The target is a cupin from Betaproteobacteria, or possibly one domain of it. The site is a patch of β-strands and adjoining loops, approached by an 80-residue minibinder.

Target sequence: MSMHLMTIPPGAKSEPHYHVGYETGIYVLVGKVLTRWGAKLENEVISEAGEFLFIPAGVPHEAINLSTTEAARAVVARNHPAEQDQIQPYVAE

Starting binder: SSDVRYQFPVRDENGRLMRGEIDENGKETLTPIEKPGEPVVFRRIAYSAEELESEEALEELMEEMMEMMEAIREYMEENQ

Backbone model:
Amino acid sequence: MSMHLMTIPPGAKSEPHYHVGYETGIYVLVGKVLTRWGAKLENEVISEAGEFLFIPAGVPHEAINLSTTEAARAVVARNHPAEQDQIQPYVAE
Amino acid sequence: SSDVRYQFPVRDENGRLMRGEIDENGKETLTPIEKPGEPVVFRRIAYSAEELESEEALEELMEEMMEMMEAIREYMEENQ
């Protein structure tokens, strides 16, 4: 299990990606995060402070801070063996 | 403030994992997960922003996250 703090600046997003064989947990500490997910990034879910988002292995996703003025901060956990942490870039289509 | 509190992970009488939802009146209710292969948002016992400023509170959150991740993974494996 790996965990790290993530800050998404105002108006920023992460690159679309997915995790091979590992799940992702995201607990929002401050702010509000829109997560798009699925093969065409067609689904949306919103996580606010106090909420935990679970993303199954192999599900493409990107995280977006909808605020133009406030940073979003979260704890990100990946449930993986230490020697098999693989993150793959994903282009929707 | 929220009046809804529950110990996570929570299962219903049929063994399904529950998640929190906020209704139109701001009330939190528990709903079972219906689609175990999809991303899902869980609401937990709330922490205030001030509580999460301490290293001790953050460590407790991380331990809870580990427990939640393992419980959800086990549930997803059982229901594939």

All structures and binding outcomes here come from computation, not measurement. Each mutant is made from the best design so far, the incumbent, and its replacements carry forward only if it takes over that role.

## E38D

Binder loop residue E38 rests against target W37. Is E38D likely to hurt the interaction? Yes, it likely does. The mutant cannot be placed confidently on the target. Aspartate keeps the charge but may be too short to lie along the tryptophan.

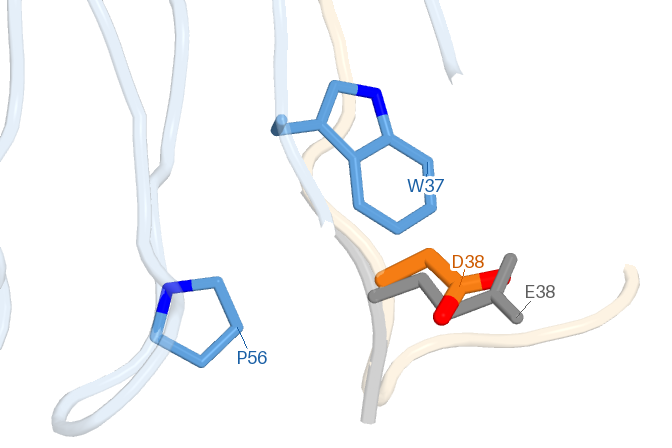
E38D near target W37 and P56, with the old side chain gray, the new one orange and target residues blue. Here and below, any dashes link polar atoms that lie close in one sampled model; the description keeps to bonds found in a majority of the models.

## E51D/A71L

Binder E51 and A71, in the first and second helices, make no steady target contact. Does E51D/A71L tighten or loosen the modelled complex? Neither. Binder Y47 now leans on target Y27, but both new side chains stay off the interface, which probably explains the tie.

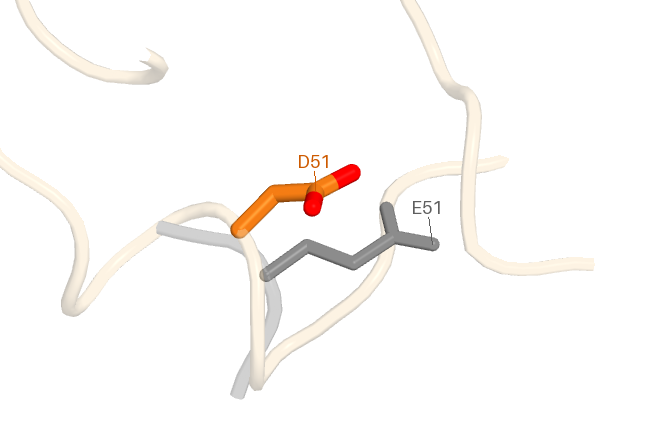
E51D, with no target residue close enough to draw.

## R44L

Binder loop residue R44 lies against target Y27. Is R44L likely to make the binder stickier? No, likely unchanged. Leucine meets target F52 instead, and binder Y47 gains a hydrogen bond to Y27 involving the backbone. The second helix loses contacts with target V75, F52 and E23, so gains and losses may cancel.

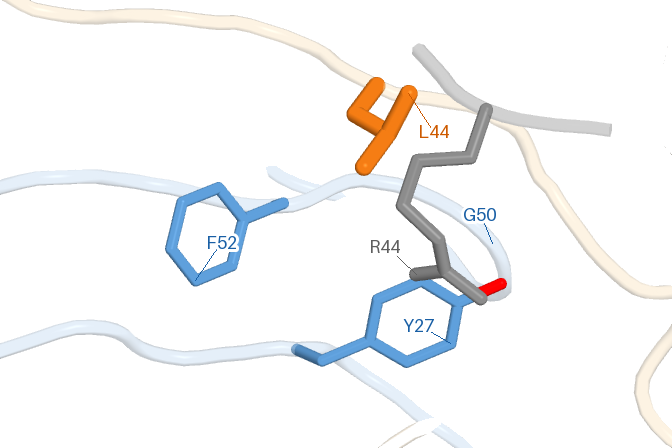
R44L with target Y27, G50 and F52.

## P39V

Binder loop residue P39 nestles among target W37, I55, P56 and V59. Is predicted binding stronger or weaker with P39V? Weaker. Valine keeps W37 and I55 and adds L53, but loses P56 and V59, and contacts shift elsewhere too. Proline's rigid ring probably fits this hollow better and steadies the strand that follows.

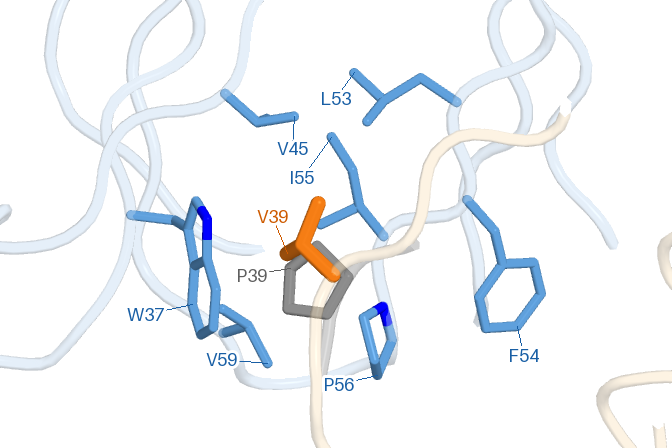
P39V with target W37, L53, I55, P56 and V59.

## L61Q/M65A

In the binder's second helix, L61 touches target Y27, and M65 touches Y27, F52 and V75. Is L61Q/M65A likely to harm binding? Yes, it likely does. No reliable bound arrangement emerges. A polar glutamine and a small alanine probably cover this hydrophobic patch poorly, though their effects cannot be separated.

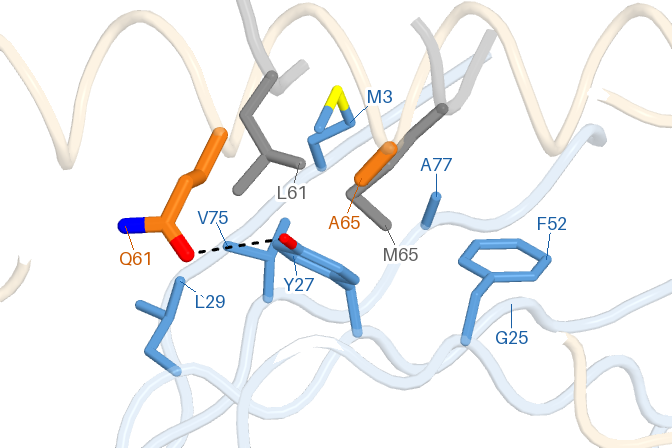
L61Q and M65A with target Y27, F52 and V75.

## V40G

Binder V40, in the fourth strand, forms a backbone hydrogen bond with target F54. In the model, does V40G tighten or loosen the complex? It loosens it, leaving the binder's position uncertain. Glycine can make the same bond, but its flexibility probably undermines the strand pairing.

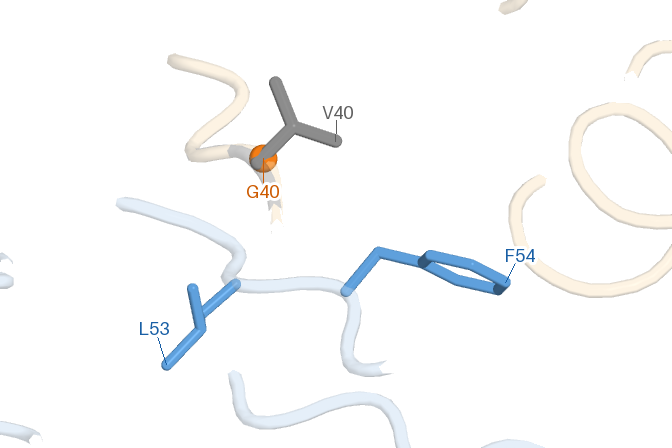
V40G with target L53 and F54.

## L52W/M65F

Binder L52, in the first helix, touches target L29, while M65 lies over target Y27, F52 and V75. Is L52W/M65F likely to be stickier? No, likely far less sticky, with no dependable docking. Either ring, or both, may be too bulky for the space an aliphatic chain filled.

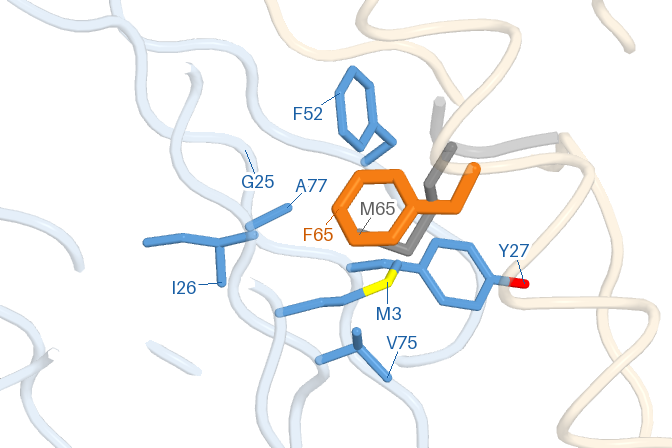
M65F with target Y27, F52 and V75.

## L17I/R44F/I72L

Binder L17 has no steady target contact, R44 touches target Y27, and I72 in the second helix touches target F52 and F54. Stronger or weaker predicted binding for L17I/R44F/I72L? About equal, so none is retained. F44 contacts Y27 and F52 and bonds to the backbone of target G50, while L72 keeps only F54 and I17 stays clear. The tie may conceal opposing effects.

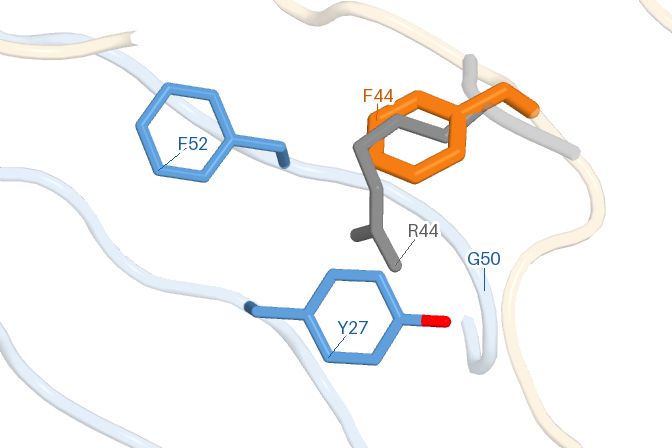
R44F with target Y27, G50 and F52.

## R44N/Y47F/M68R

Binder R44 contacts target Y27, loop residue Y47 grazes it, and M68 in the second helix covers target F52. Is R44N/Y47F/M68R likely to hurt the interaction? Yes, it likely does, and the model finds no convincing placement. Polar or charged groups beside these aromatic rings are a plausible cause, but the lost tyrosine hydroxyl could also matter.

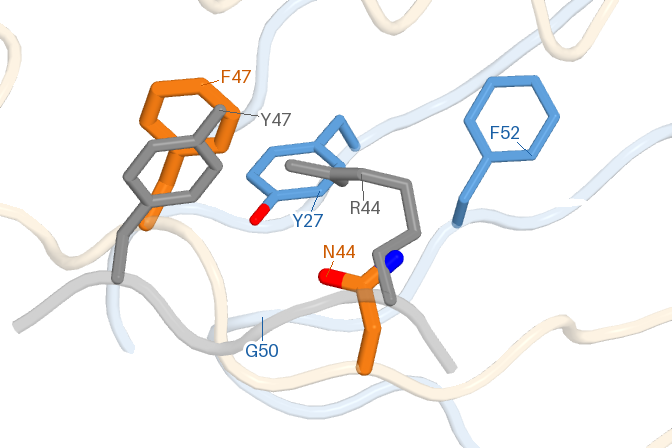
Y47F and R44N with target Y27, G50 and F52.

## E38D/F42L/M69I

Binder E38 touches target W37, and strand residue F42 both contacts target F52 and pairs with its backbone. Binder M69 reaches from the second helix to target M1, E23, T24, G25, F52, F54 and N79. Does E38D/F42L/M69I tighten or loosen the modelled complex? It loosens it, and the binding geometry becomes uncertain. Branched isoleucine may lack methionine's reach, but E38D is unfavorable by itself and could account for the result.

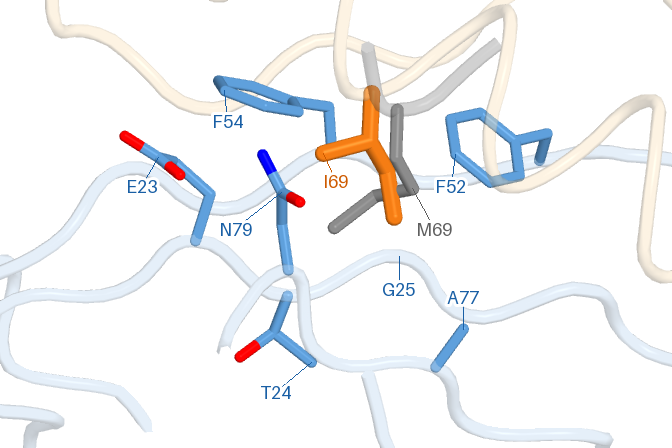
M69I with target E23, T24, G25, F52, F54 and N79.

## F8Y/I72L

Binder F8, in the first strand, has no steady target contact, and I72 touches target F52 and F54. Is F8Y/I72L likely to make the binder stickier? Yes, likely stickier, and it becomes the incumbent. Y8 stays off the target and L72 keeps only F54. Binder V40 gains contact with F54, while binder V41 loses target V45.

Leucine suits a helix better than isoleucine does, which might help. However, I72L also appeared in an earlier tie, so neither replacement can take the credit alone.

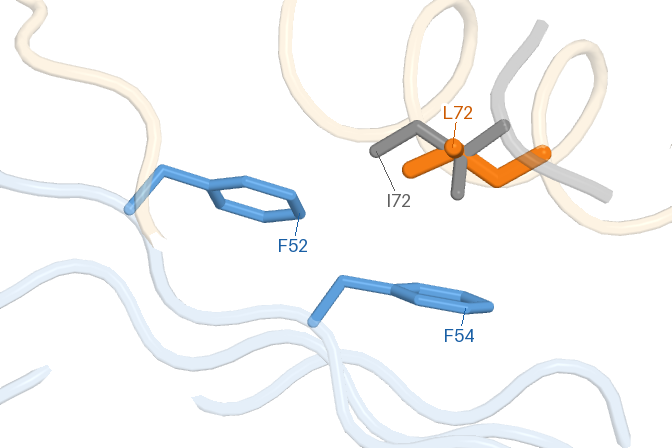
I72L with target F52 and F54.

## P39G/L52F/M62E

Binder P39 sits among target W37, I55, P56 and V59, L52 touches target L29, and M62 in the second helix touches target M3. Is predicted binding stronger or weaker with P39G/L52F/M62E? Much weaker. The new F52 and E62 keep their partners, but G39 only brushes target W37, F54 and P56, and binder E38 loses W37. Losing proline is a likely contributor, as with P39V, and a charge against M3 may add to the cost.

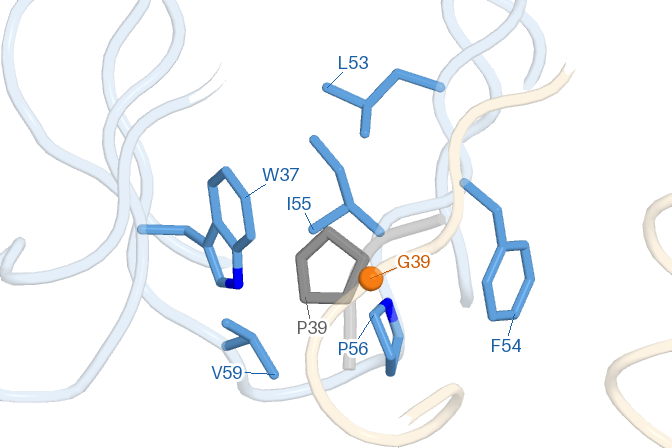
P39G with target W37, F54, I55, P56 and V59.

## P36L/R43M/L52G

Binder loop residue P36 skims target P56, strand residue R43 forms a salt bridge with target E51, and L52 touches target L29. Is P36L/R43M/L52G likely to harm the interaction? Yes, it likely does. L36 and G52 make no steady contact, M43 only grazes target G50 and E51, and binder V40 loses its packing on target F54. The missing charge pair and the uncovered L29 could each contribute.

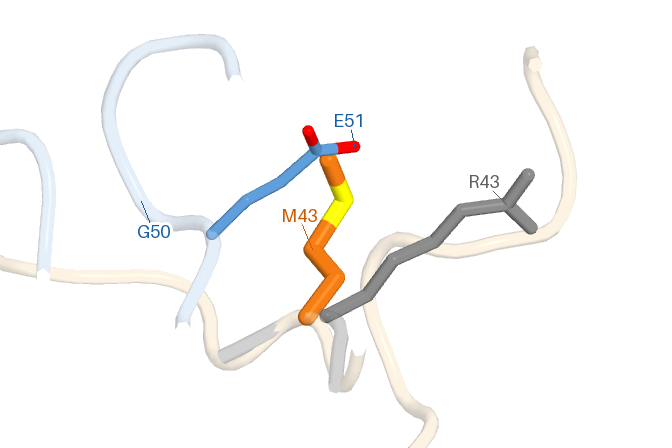
R43M with target G50 and E51.

## V40L/I45P/M76Q

Binder V40 touches target F54 and pairs with its backbone, loop residue I45 bonds to the backbone of target G50, and M76 in the second helix just reaches F54. Does V40L/I45P/M76Q tighten or loosen the modelled complex? It tightens it, making this the incumbent.

L40 keeps the backbone bond, though not the packing. P45 trades the G50 bond for one from its backbone to target Y27, and Q76 settles against target P56. A stiffer loop or the new helix contact may help, but no mutant isolates either.

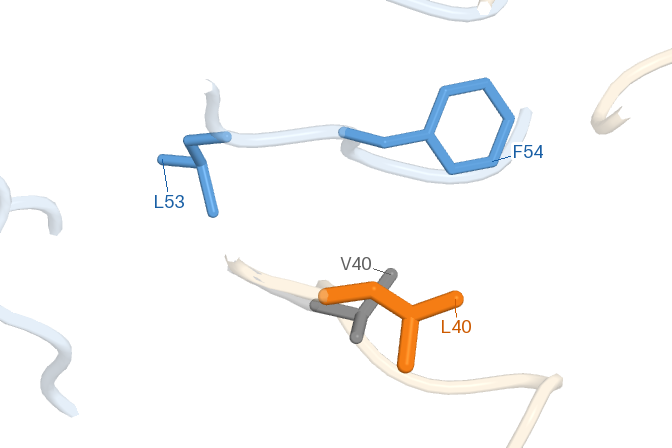
V40L with target L53 and F54.

## L17V

Binder L17, in the second strand, has no steady target contact. Is L17V likely to be stickier? No, likely unchanged. Valine also stays away from the target and presumably suits the strand about as well.

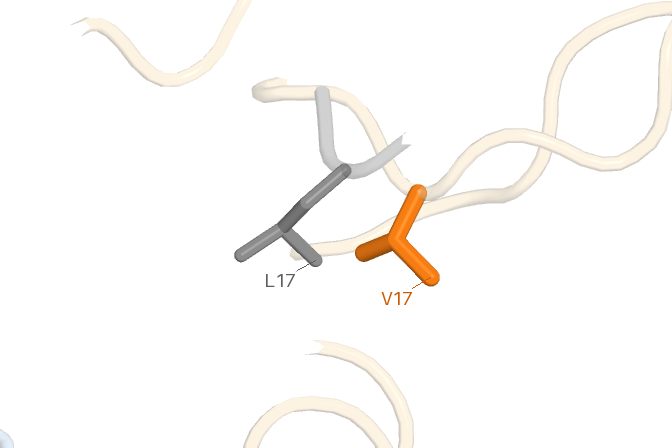
L17V, with no target residue near enough to show.

## R44F

In the incumbent, binder R44 touches target Y27 and bonds to the backbone of target G50. Stronger or weaker predicted binding for R44F alone? Stronger, and it takes over as incumbent. Phenylalanine keeps both interactions and adds target F52.

Its ring probably spans the two aromatics, whereas leucine reached only F52. The earlier tie involving R44F came with other replacements and a different parent, so the benefit may depend on context.

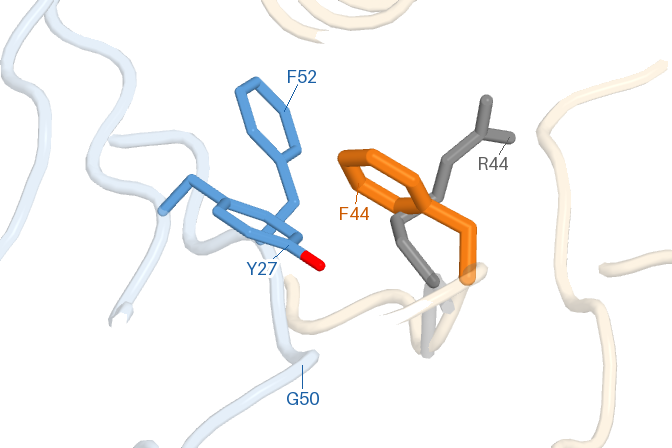
R44F with target Y27, G50 and F52.

## A71L

Binder A71, in the second helix, makes no steady target contact. Is A71L likely to hurt binding? No, the interaction probably stays the same. Leucine finds no target partner either, so its extra hydrophobic surface appears to go unused.

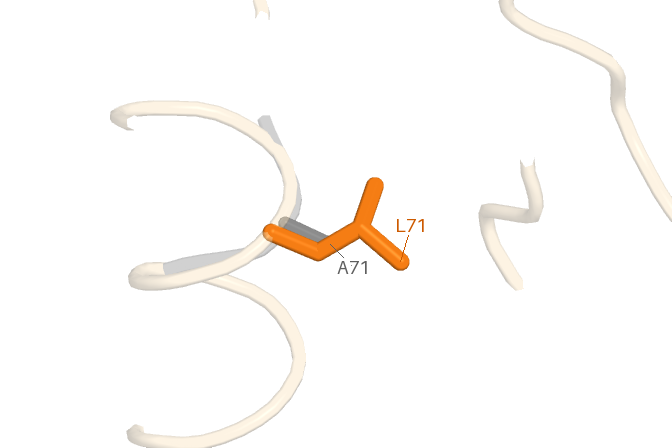
A71L, with no target residue within drawing range.

## E21T/A49E/E59M

Binder E21 and E59 have no steady target contact, and A49 in the first helix brushes target V30. Does E21T/A49E/E59M tighten or loosen the modelled complex? Neither, and the incumbent stands. T21 and M59 stay clear, while E49 contacts target L29, V30 and R73, forming a salt bridge with the arginine. The cost of stripping water from these charges may offset their attraction.

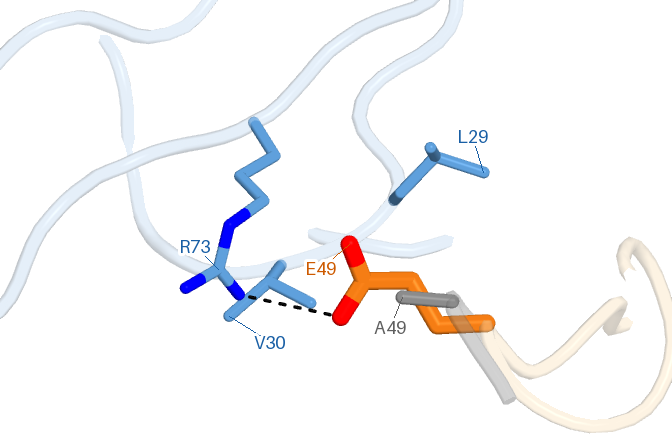
A49E with target L29, V30 and R73.

## What the predictions favor

The best design carries F8Y/V40L/R44F/I45P/I72L/M76Q. It is predicted to bind far better than the start, with a confidently modelled interface.

Final binder: SSDVRYQYPVRDENGRLMRGEIDENGKETLTPIEKPGEPLVFRFPAYSAEELESEEALEELMEEMMEMMEALREYQEENQ

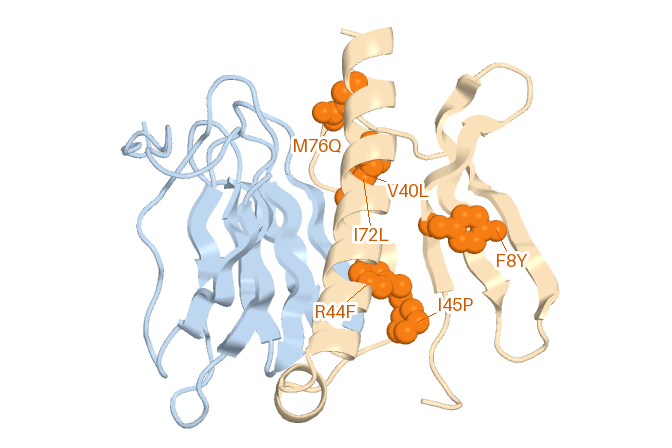
The final complex, with the target pale blue, the binder pale orange and side chains that differ from the start as orange spheres.

The predictions favor a binder strand whose positions 40 and 42 pair with the backbones of target F54 and F52, with valine or leucine at 40. Just before it, E38 and P39 cover target W37, and the proline also meets I55 and P56. After it, arginine at 43 faces target E51, and phenylalanine at 44 spans target Y27 and F52.

The helices supply mostly aliphatic cover. Binder L52 meets target L29, while L61, M62, M65, M66, M68, M69 and L72 spread over target M1, M3, Y27, F52, F54 and V75. The evidence for these choices comes from combined replacements or contacts alone, so it is less specific.

The models disfavor shortening E38, replacing P39 and putting glycine at 40. More tentatively, they disfavor small, polar or charged residues in the helices' hydrophobic cover, and bulky rings at 52 and 65. Changes at binder positions 17 and 71, off the interface, bring no predicted gain.